# Fitting a nanobody to a YgiT-type zinc finger

Between two cysteines, in a stretch that reads Cys-Pro-Ile-Cys, an isoleucine offers a small hydrophobic handhold. It belongs to our target, a YgiT-type zinc finger domain-containing protein from a marine sediment metagenome, and the binder reaching for it is a nanobody. All structures here are computed, as is the direction of every change in binding, and no measurement has confirmed them.

Target sequence: MSQNKYCPICDSQELQIVTIAETFTNRAGEEIKMDNYEYTLCSECDLEFVTAKQARHNEEEYAKGSPR

Starting nanobody: EVQLVESGGGLVQPGGSLRLSCAASGVTSSLYSMGWFRQAPGKGREFVATHYDDLSIGRTNYADSVKGRFTISRDNAGNSVYLQMNSLRAEDTAVYYCLFLEISSDDDFDILSYWGQGTQVTVSS

Structure prediction before any mutation:
Amino acid sequence: MSQNKYCPICDSQELQIVTIAETFTNRAGEEIKMDNYEYTLCSECDLEFVTAKQARHNEEEYAKGSPR
Amino acid sequence: EVQLVESGGGLVQPGGSLRLSCAASGVTSSLYSMGWFRQAPGKGREFVATHYDDLSIGRTNYADSVKGRFTISRDNAGNSVYLQMNSLRAEDTAVYYCLFLEISSDDDFDILSYWGQGTQVTVSS
């Protein structure tokens, strides 16, 4: 579980961990299905961001959904 | 160090369009987000849009107040982000700031924020 202390913009501790399962379109126009993409939402200023741990998690989940 | 240069602000009539640009230099991380916040006189900074480029996955998010009117995009050749603003309204008047979030691979909470100098957008008759 990612632990985020403060929003990097507004210093709020009102952070939510969000997990979504949906299809993303990359910059090349290709659709990528991810069942377990994770990011952090600051409910005070609405910023969405990923932590380093979330980025590693997302990389692992992306690799599971792609051919080797 | 990351440095941000914003451009594209100006005076426009209601219903008009502007395109903001933000160029980032000094970028050494492959894990970052870019986006836009805005600040009207006497108010706090308000989220507008982000473009998130994790694992070559383009993710965008918009404040409800700008959905359908604003589009964030990124230059494939560089570390630039753009905000196409259409159907502008008086309430869009603000200083628009480019935001760069650098996410360190070392620690979960080592996220550095960088801001541009701001570019004024004024929507008035």

Numbering runs sequentially along each chain and follows no antibody scheme. The isoleucine is target Ile9, initially surrounded by the binder's Phe37, Leu99 and Trp115. The binder's CDR3 loop covers target Pro8 and Leu47 and extends to the helix that includes Ala52 and Arg56. CDR2 lies against target Phe24, Tyr37 and Tyr62. Each variant carries binder mutations and is compared with the parent, the best design so far.

## The rim of CDR2

L55Y with F109Y ranks level with the starting design, which remains the parent. In CDR2, Leu55 rests on target Asn58 and Glu59, while tyrosine keeps only Glu59. In CDR3, the ring at 109 moves from target Lys5 to Gln3. Both positions meet polar surface, which may explain why tyrosine is tolerated.

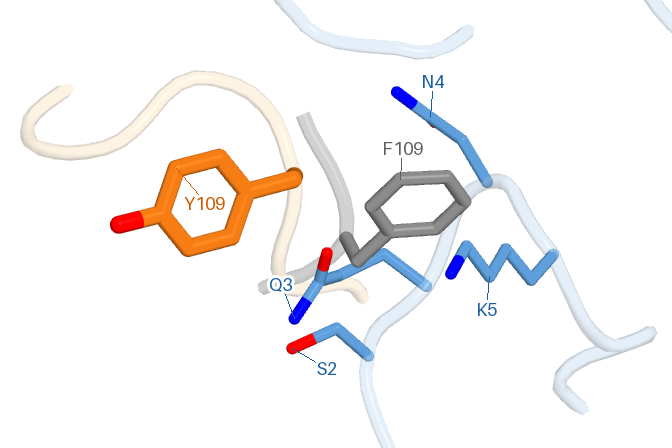
F109Y beside target Ser2, Gln3, Asn4 and Lys5, with the old side chain in gray, the new one in orange and the target's residues in blue. Only one of the repeated predictions is pictured each time, with dashes for its possible hydrogen bonds; the text goes by what most predictions agree on, which may be fewer bonds.

Pairing L55R with D107N leaves the ranking essentially unchanged, and the parent stays. Arg55 gives up leucine's contacts and only grazes target Arg27. In CDR3, Asp107 was just brushing target Ala52, and asparagine finds no lasting partner. Neither original side chain seems essential here.

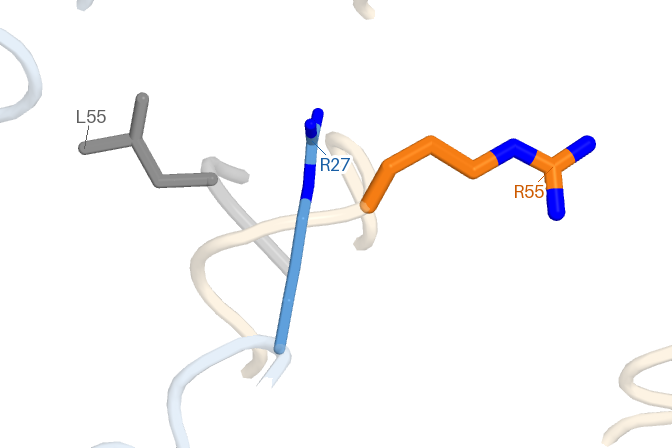
L55R near target Arg27, with the old binder laid onto the new pose.

S56T and G58T together are predicted to stabilize the complex, and this variant becomes the parent. Ser56 hardly reaches target Arg27, whereas Thr56 packs against target Tyr62. Thr58 adds a light touch on target Phe24 where glycine had none, and binder Asp107 gains a salt bridge to target Arg56. Threonine's extra methyl suits an aromatic neighbor, and its branching may steady the loop, though the two mutations cannot be judged separately.

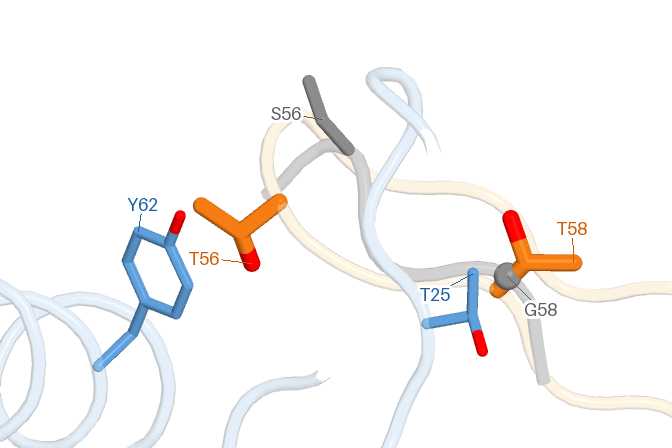
S56T and G58T with target Thr25 and Tyr62.

## CDR3 and the cysteine loop

The CDR3 combination L99R, S105G, D107E and S113K ranks far lower and is discarded. The model no longer places the binder with confidence, so only the old contacts can guide us. Leu99 packs on target Ile9, Ser113 skims Pro8 and Ile9, and the Ser105 backbone and Asp107 side chain engage target Arg56. Two long, positive side chains beside a hydrophobic patch are a plausible cause, but none of the mutations is isolated.

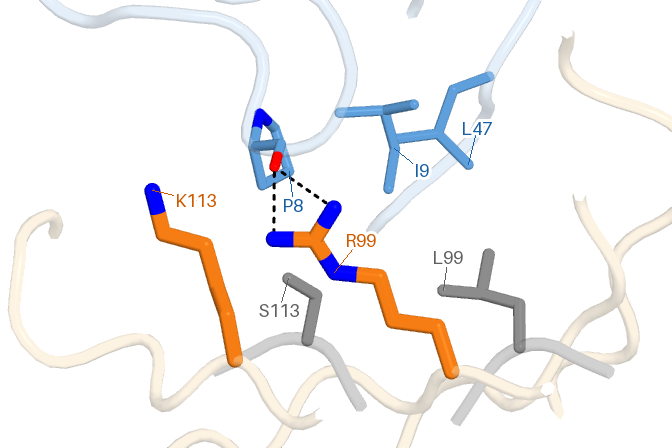
L99R and S113K with target Pro8, Ile9 and Leu47.

A variant with D53I, T58K, F109L and I111V is predicted to destabilize the complex and is dropped. In CDR2, Ile53 cannot keep aspartate's salt bridge to target Arg27, and Lys58 leaves target Phe24. In this parent, Phe109 lies across target Lys5, Leu15, Phe49 and Thr51, none of which leucine holds. Shortening Ile111 to valine keeps target Pro8 but loses Phe49 and Thr51. The thinner packing probably contributes.

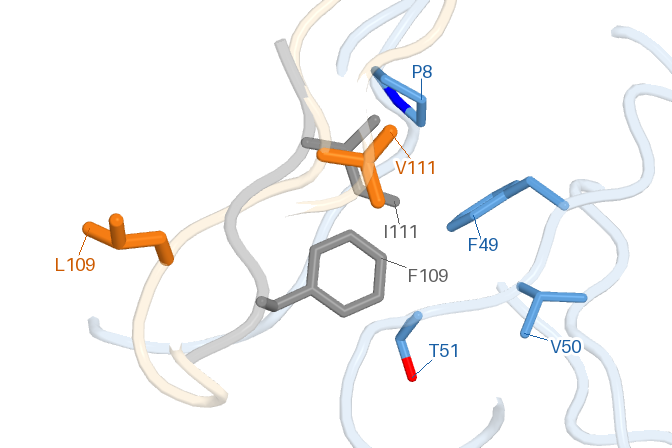
F109L and I111V with target Pro8, Phe49, Val50 and Thr51, the old binder laid onto the new pose.

With L101P and D107L, the design ranks lower, so the parent stands. Proline at 101 still meets target Pro8 but exchanges Leu47 for Phe49, and Leu107 loses the salt bridge to target Arg56. The whole binder shifts: its Arg45 finds target Asp11, while its Phe37 leaves target Leu47 and its Arg59 leaves target Tyr37. Proline's short reach and restricted backbone may be unseating the central packing.

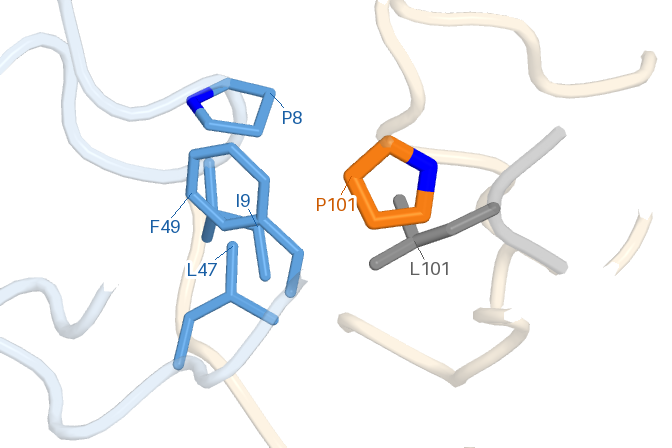
L101P among target Pro8, Ile9, Leu47 and Phe49.

## CDR2 between the target's Arg27 and Glu59

D53Q alone makes no appreciable difference to the ranking and is not kept. Glutamine loses the salt bridge to target Arg27 and replaces it with nothing. That charge pair therefore appears dispensable, and its loss is unlikely to explain the earlier decline of the variant containing D53I.

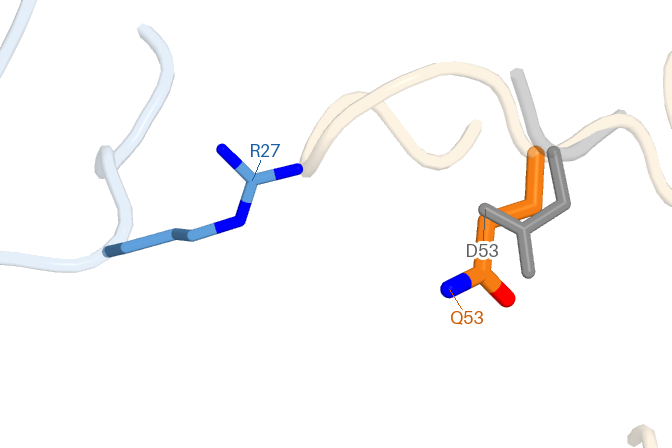
D53Q beside target Arg27.

L55I also ties with the parent, which is retained. Leu55 by now only brushes target Arg27, while isoleucine settles against target Glu59. A hydrophobic side chain probably gains little from leaning on a charged one.

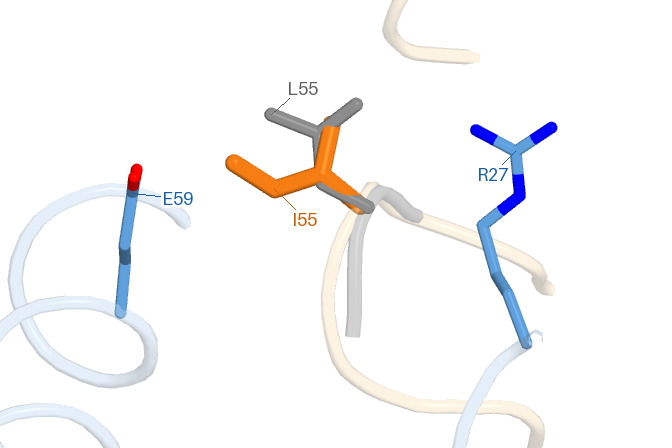
L55I with target Arg27 and Glu59.

Combining D54S with D110R yields a variant that ranks higher and takes over as parent. Asp54 had a backbone hydrogen bond to target Arg27. Ser54 instead hydrogen-bonds to target Glu59, as binder Thr56 now does too. Swapping a negative charge for a hydroxyl makes chemical sense beside a glutamate. Position 110 in CDR3 has no steady contact before or after, although a longer-range effect of its charge reversal cannot be excluded.

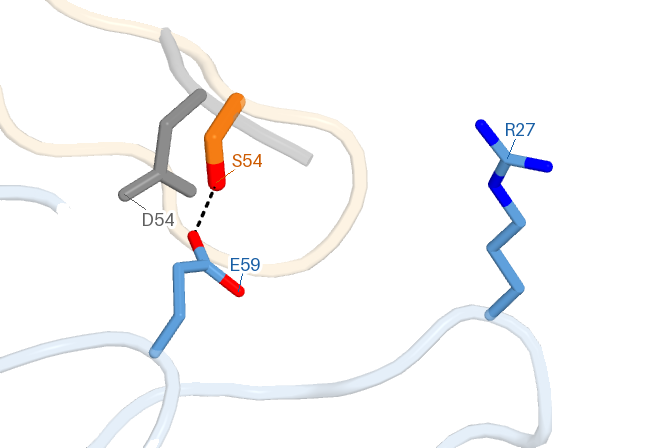
D54S with target Arg27 and Glu59.

T50P plus S113N is predicted to destabilize the complex severely and is set aside. Thr50, at the base of CDR2, lightly touches target Leu47 and Glu48, and proline touches neither. Asn113 preserves serine's hydrogen bond to the backbone of target Pro8 and adds packing on Ile9. Farther away, binder Ser54 and Thr56 both release target Glu59, and Thr56 leaves Tyr62. Proline, which lacks a backbone NH, may distort the strand supporting CDR2, though Asn113 could share the blame.

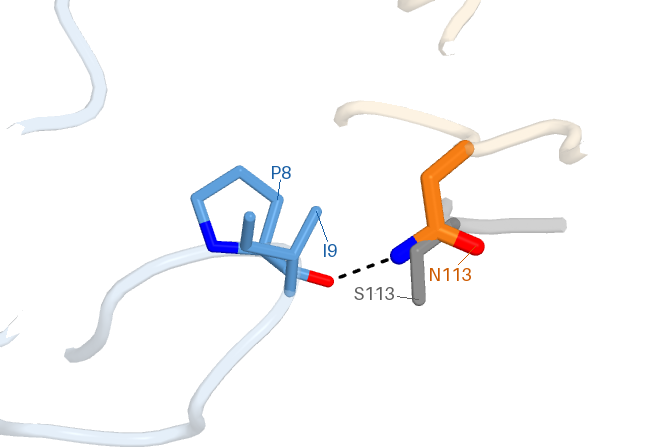
S113N beside target Pro8 and Ile9.

S54K with T58W ranks below the parent and is not carried forward. Lys54 turns serine's hydrogen bond into a salt bridge with target Glu59, and Trp58, for all its size, touches target Phe24 as faintly as threonine did. Meanwhile binder Thr56 loses both Glu59 and Tyr62. The added bulk may displace this tight turn at a cost the salt bridge cannot repay.

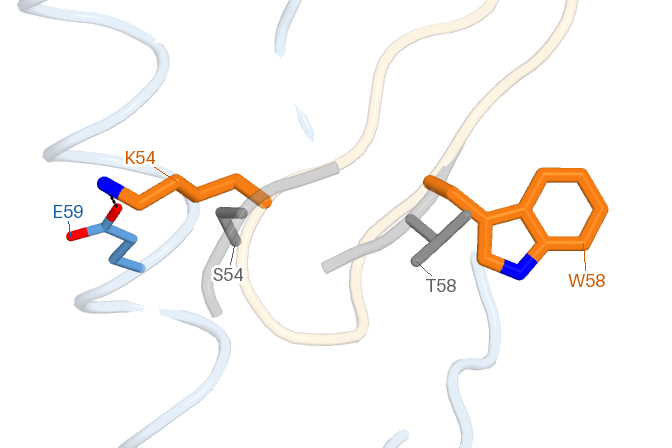
S54K and T58W, with target Glu59.

## CDR3 along the helix and N-terminus

S104P on its own is predicted to stabilize the complex, giving a new parent. Like serine, proline only skims target Ala52, but its neighbors change. The binder's Ser105 backbone hydrogen-bonds to target Arg56, and its Asp107 to target Asn4. Elsewhere, binder Arg59 gains packing on target Glu48, while Leu31 and Ile111 loosen from target Ala55 and Thr51, respectively. The likely explanation is that proline holds CDR3 in a useful shape.

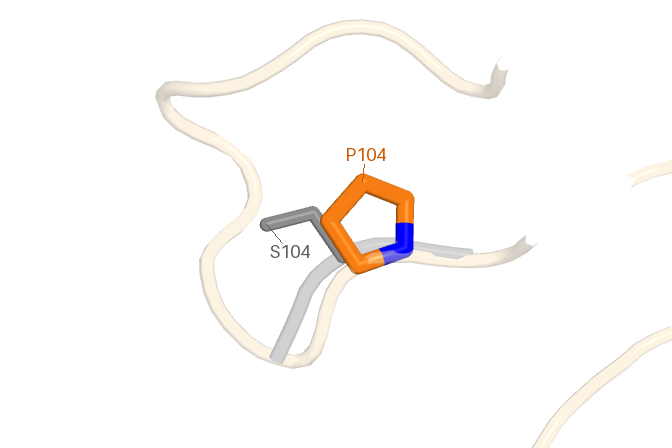
S104P, with no target residue close enough to be drawn.

Together, L55H, S105K, D107S and D108M rank about the same as the parent, which stays. His55 has no steady contact where leucine had faint ones, and Lys105 keeps the backbone bond to target Arg56. Asp107 had hydrogen bonds to target Gln3, Asn4, Ala52 and Lys53, whereas serine merely rests on Lys53. Met108 trades aspartate's bond to the backbone of target Met1 for glancing contacts with the N-terminus. These polar links may be worth little, perhaps because water competes for them.

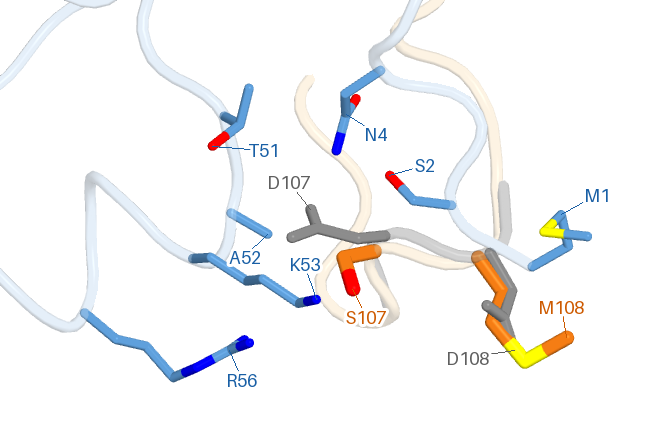
D107S and D108M with target Met1, Ser2, Asn4, Thr51, Ala52, Lys53 and Arg56.

The set T50D, S105A, D108I and F109R ranks lower and is dropped. Asp50 puts a negative charge near target Glu48, and Ala105 lacks the backbone bond to target Arg56. Ile108 leaves target Met1 for Ala52, while Arg109 grazes target Gln3 just as phenylalanine did. Binder Arg59 also stops packing on Glu48. Repulsion at position 50 and a rearranged CDR3 are both possible causes.

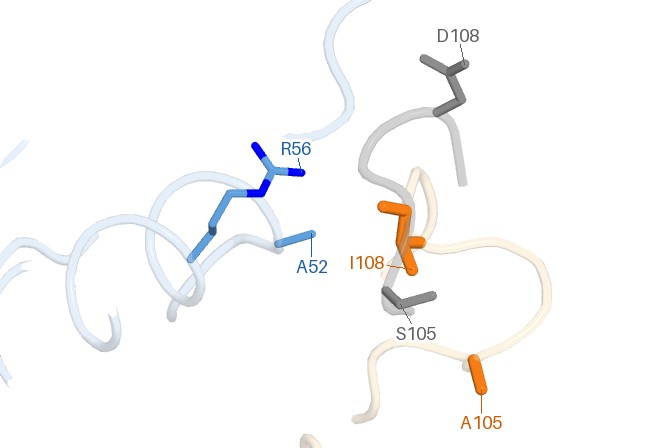
D108I and S105A with target Ala52 and Arg56, the old binder laid onto the new pose.

L55D with P104Y is predicted to destabilize the complex, so the parent is kept. Asp55 loses leucine's faint contacts with target Arg27 and Glu59, and its charge may be unwelcome near the latter. Tyr104 makes no more of target Ala52 than proline did. The bonds from binder Ser105 to target Arg56 and from binder Asp107 to target Asn4 disappear, consistent with proline having shaped the loop.

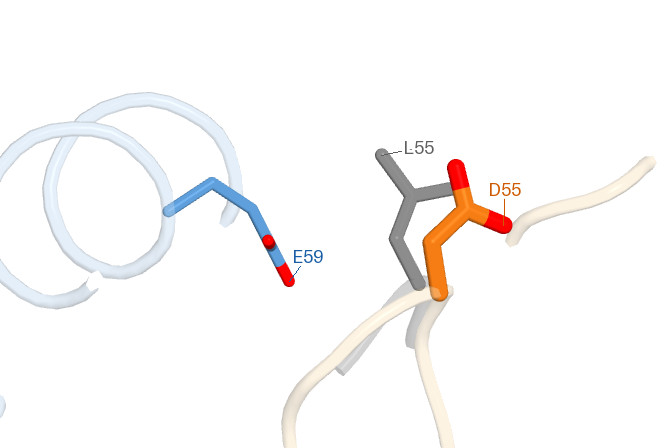
L55D near target Glu59.

## Hydrophobic contacts around the helix

I57V and I103Y together rank lower and are not adopted. In CDR2, Ile57 spans target Phe24, Tyr37, Asn58, Glu59 and Tyr62, but valine, one carbon shorter, retains only Phe24 and Tyr62. In CDR3, Tyr103 moves from isoleucine's place on target Thr51 and Ala52 to Phe49 and Val50, and binder Phe37 loses target Leu47. One side chain may be too small and the other too large.

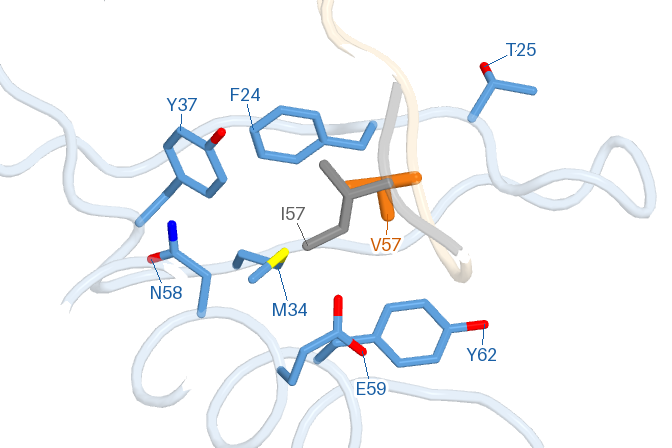
I57V among target Phe24, Thr25, Met34, Tyr37, Asn58, Glu59 and Tyr62.

A variant combining L31I, Y32N, S105V and F109Y ranks higher and becomes the parent. In CDR1, Ile31 packs on target Ala55, which leucine was only brushing, and position 32 has no steady contact either way. Val105 preserves the backbone bond to target Arg56, and Tyr109 still just grazes target Gln3. A closer fit on the small alanine is a reasonable guess, but the contacts change too little to explain the gain fully.

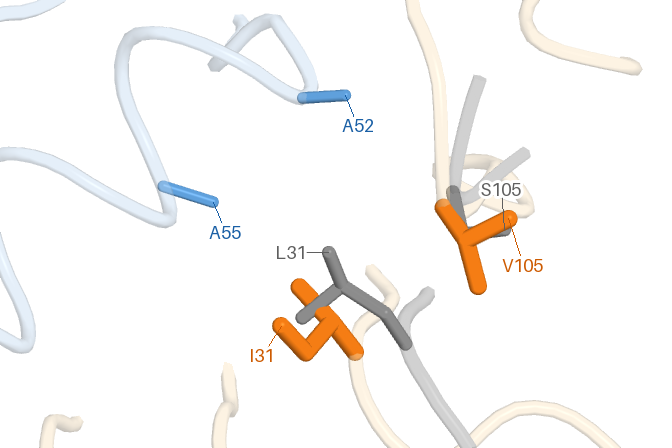
S105V and L31I with target Ala52 and Ala55.

## What this target asks of a binder

That last variant is the best overall. It carries L31I, Y32N, D54S, S56T, G58T, S104P, S105V, F109Y and D110R, ranks far higher than the starting design, and has a confidently predicted interface.

Final nanobody: EVQLVESGGGLVQPGGSLRLSCAASGVTSSINSMGWFRQAPGKGREFVATHYDSLTITRTNYADSVKGRFTISRDNAGNSVYLQMNSLRAEDTAVYYCLFLEIPVDDDYRILSYWGQGTQVTVSS

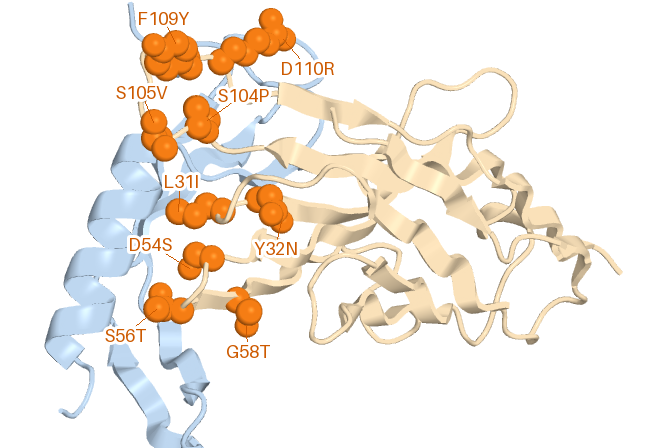
The whole final complex, with the target in pale blue, the binder in pale orange and side chains that differ from the start as orange spheres.

The predictions favor hydrophobic cover for the target's Pro8, Ile9, Leu47 and Phe49, supplied by binder Phe37, Leu101, Ile111 and Trp115. They also favor isoleucine at binder positions 31 and 103, against target Ala55 and Ala52, and at 57, among the target's aromatic rings.

On the polar side, the preferred designs offer target Glu59 small hydroxyl side chains at binder positions 54 and 56, with Thr56 also resting on target Tyr62. In the final model, binder Arg59 pairs with target Glu22 and Glu48, and binder Asn61 also bonds to Glu48, though neither position was varied. Binder Arg110 now reaches target Asp11. Proline at binder position 104 has the clearest individual support, while 53 and 55 tolerate several substitutions.

The predictions argue against charges at binder positions 99 and 113, proline at 50 or 101, acids at 50 or 55, bulk at 54, 58 or 103, and shorter side chains at 57 or 111. Each of these warnings comes from a variant with several mutations, so each remains an inference.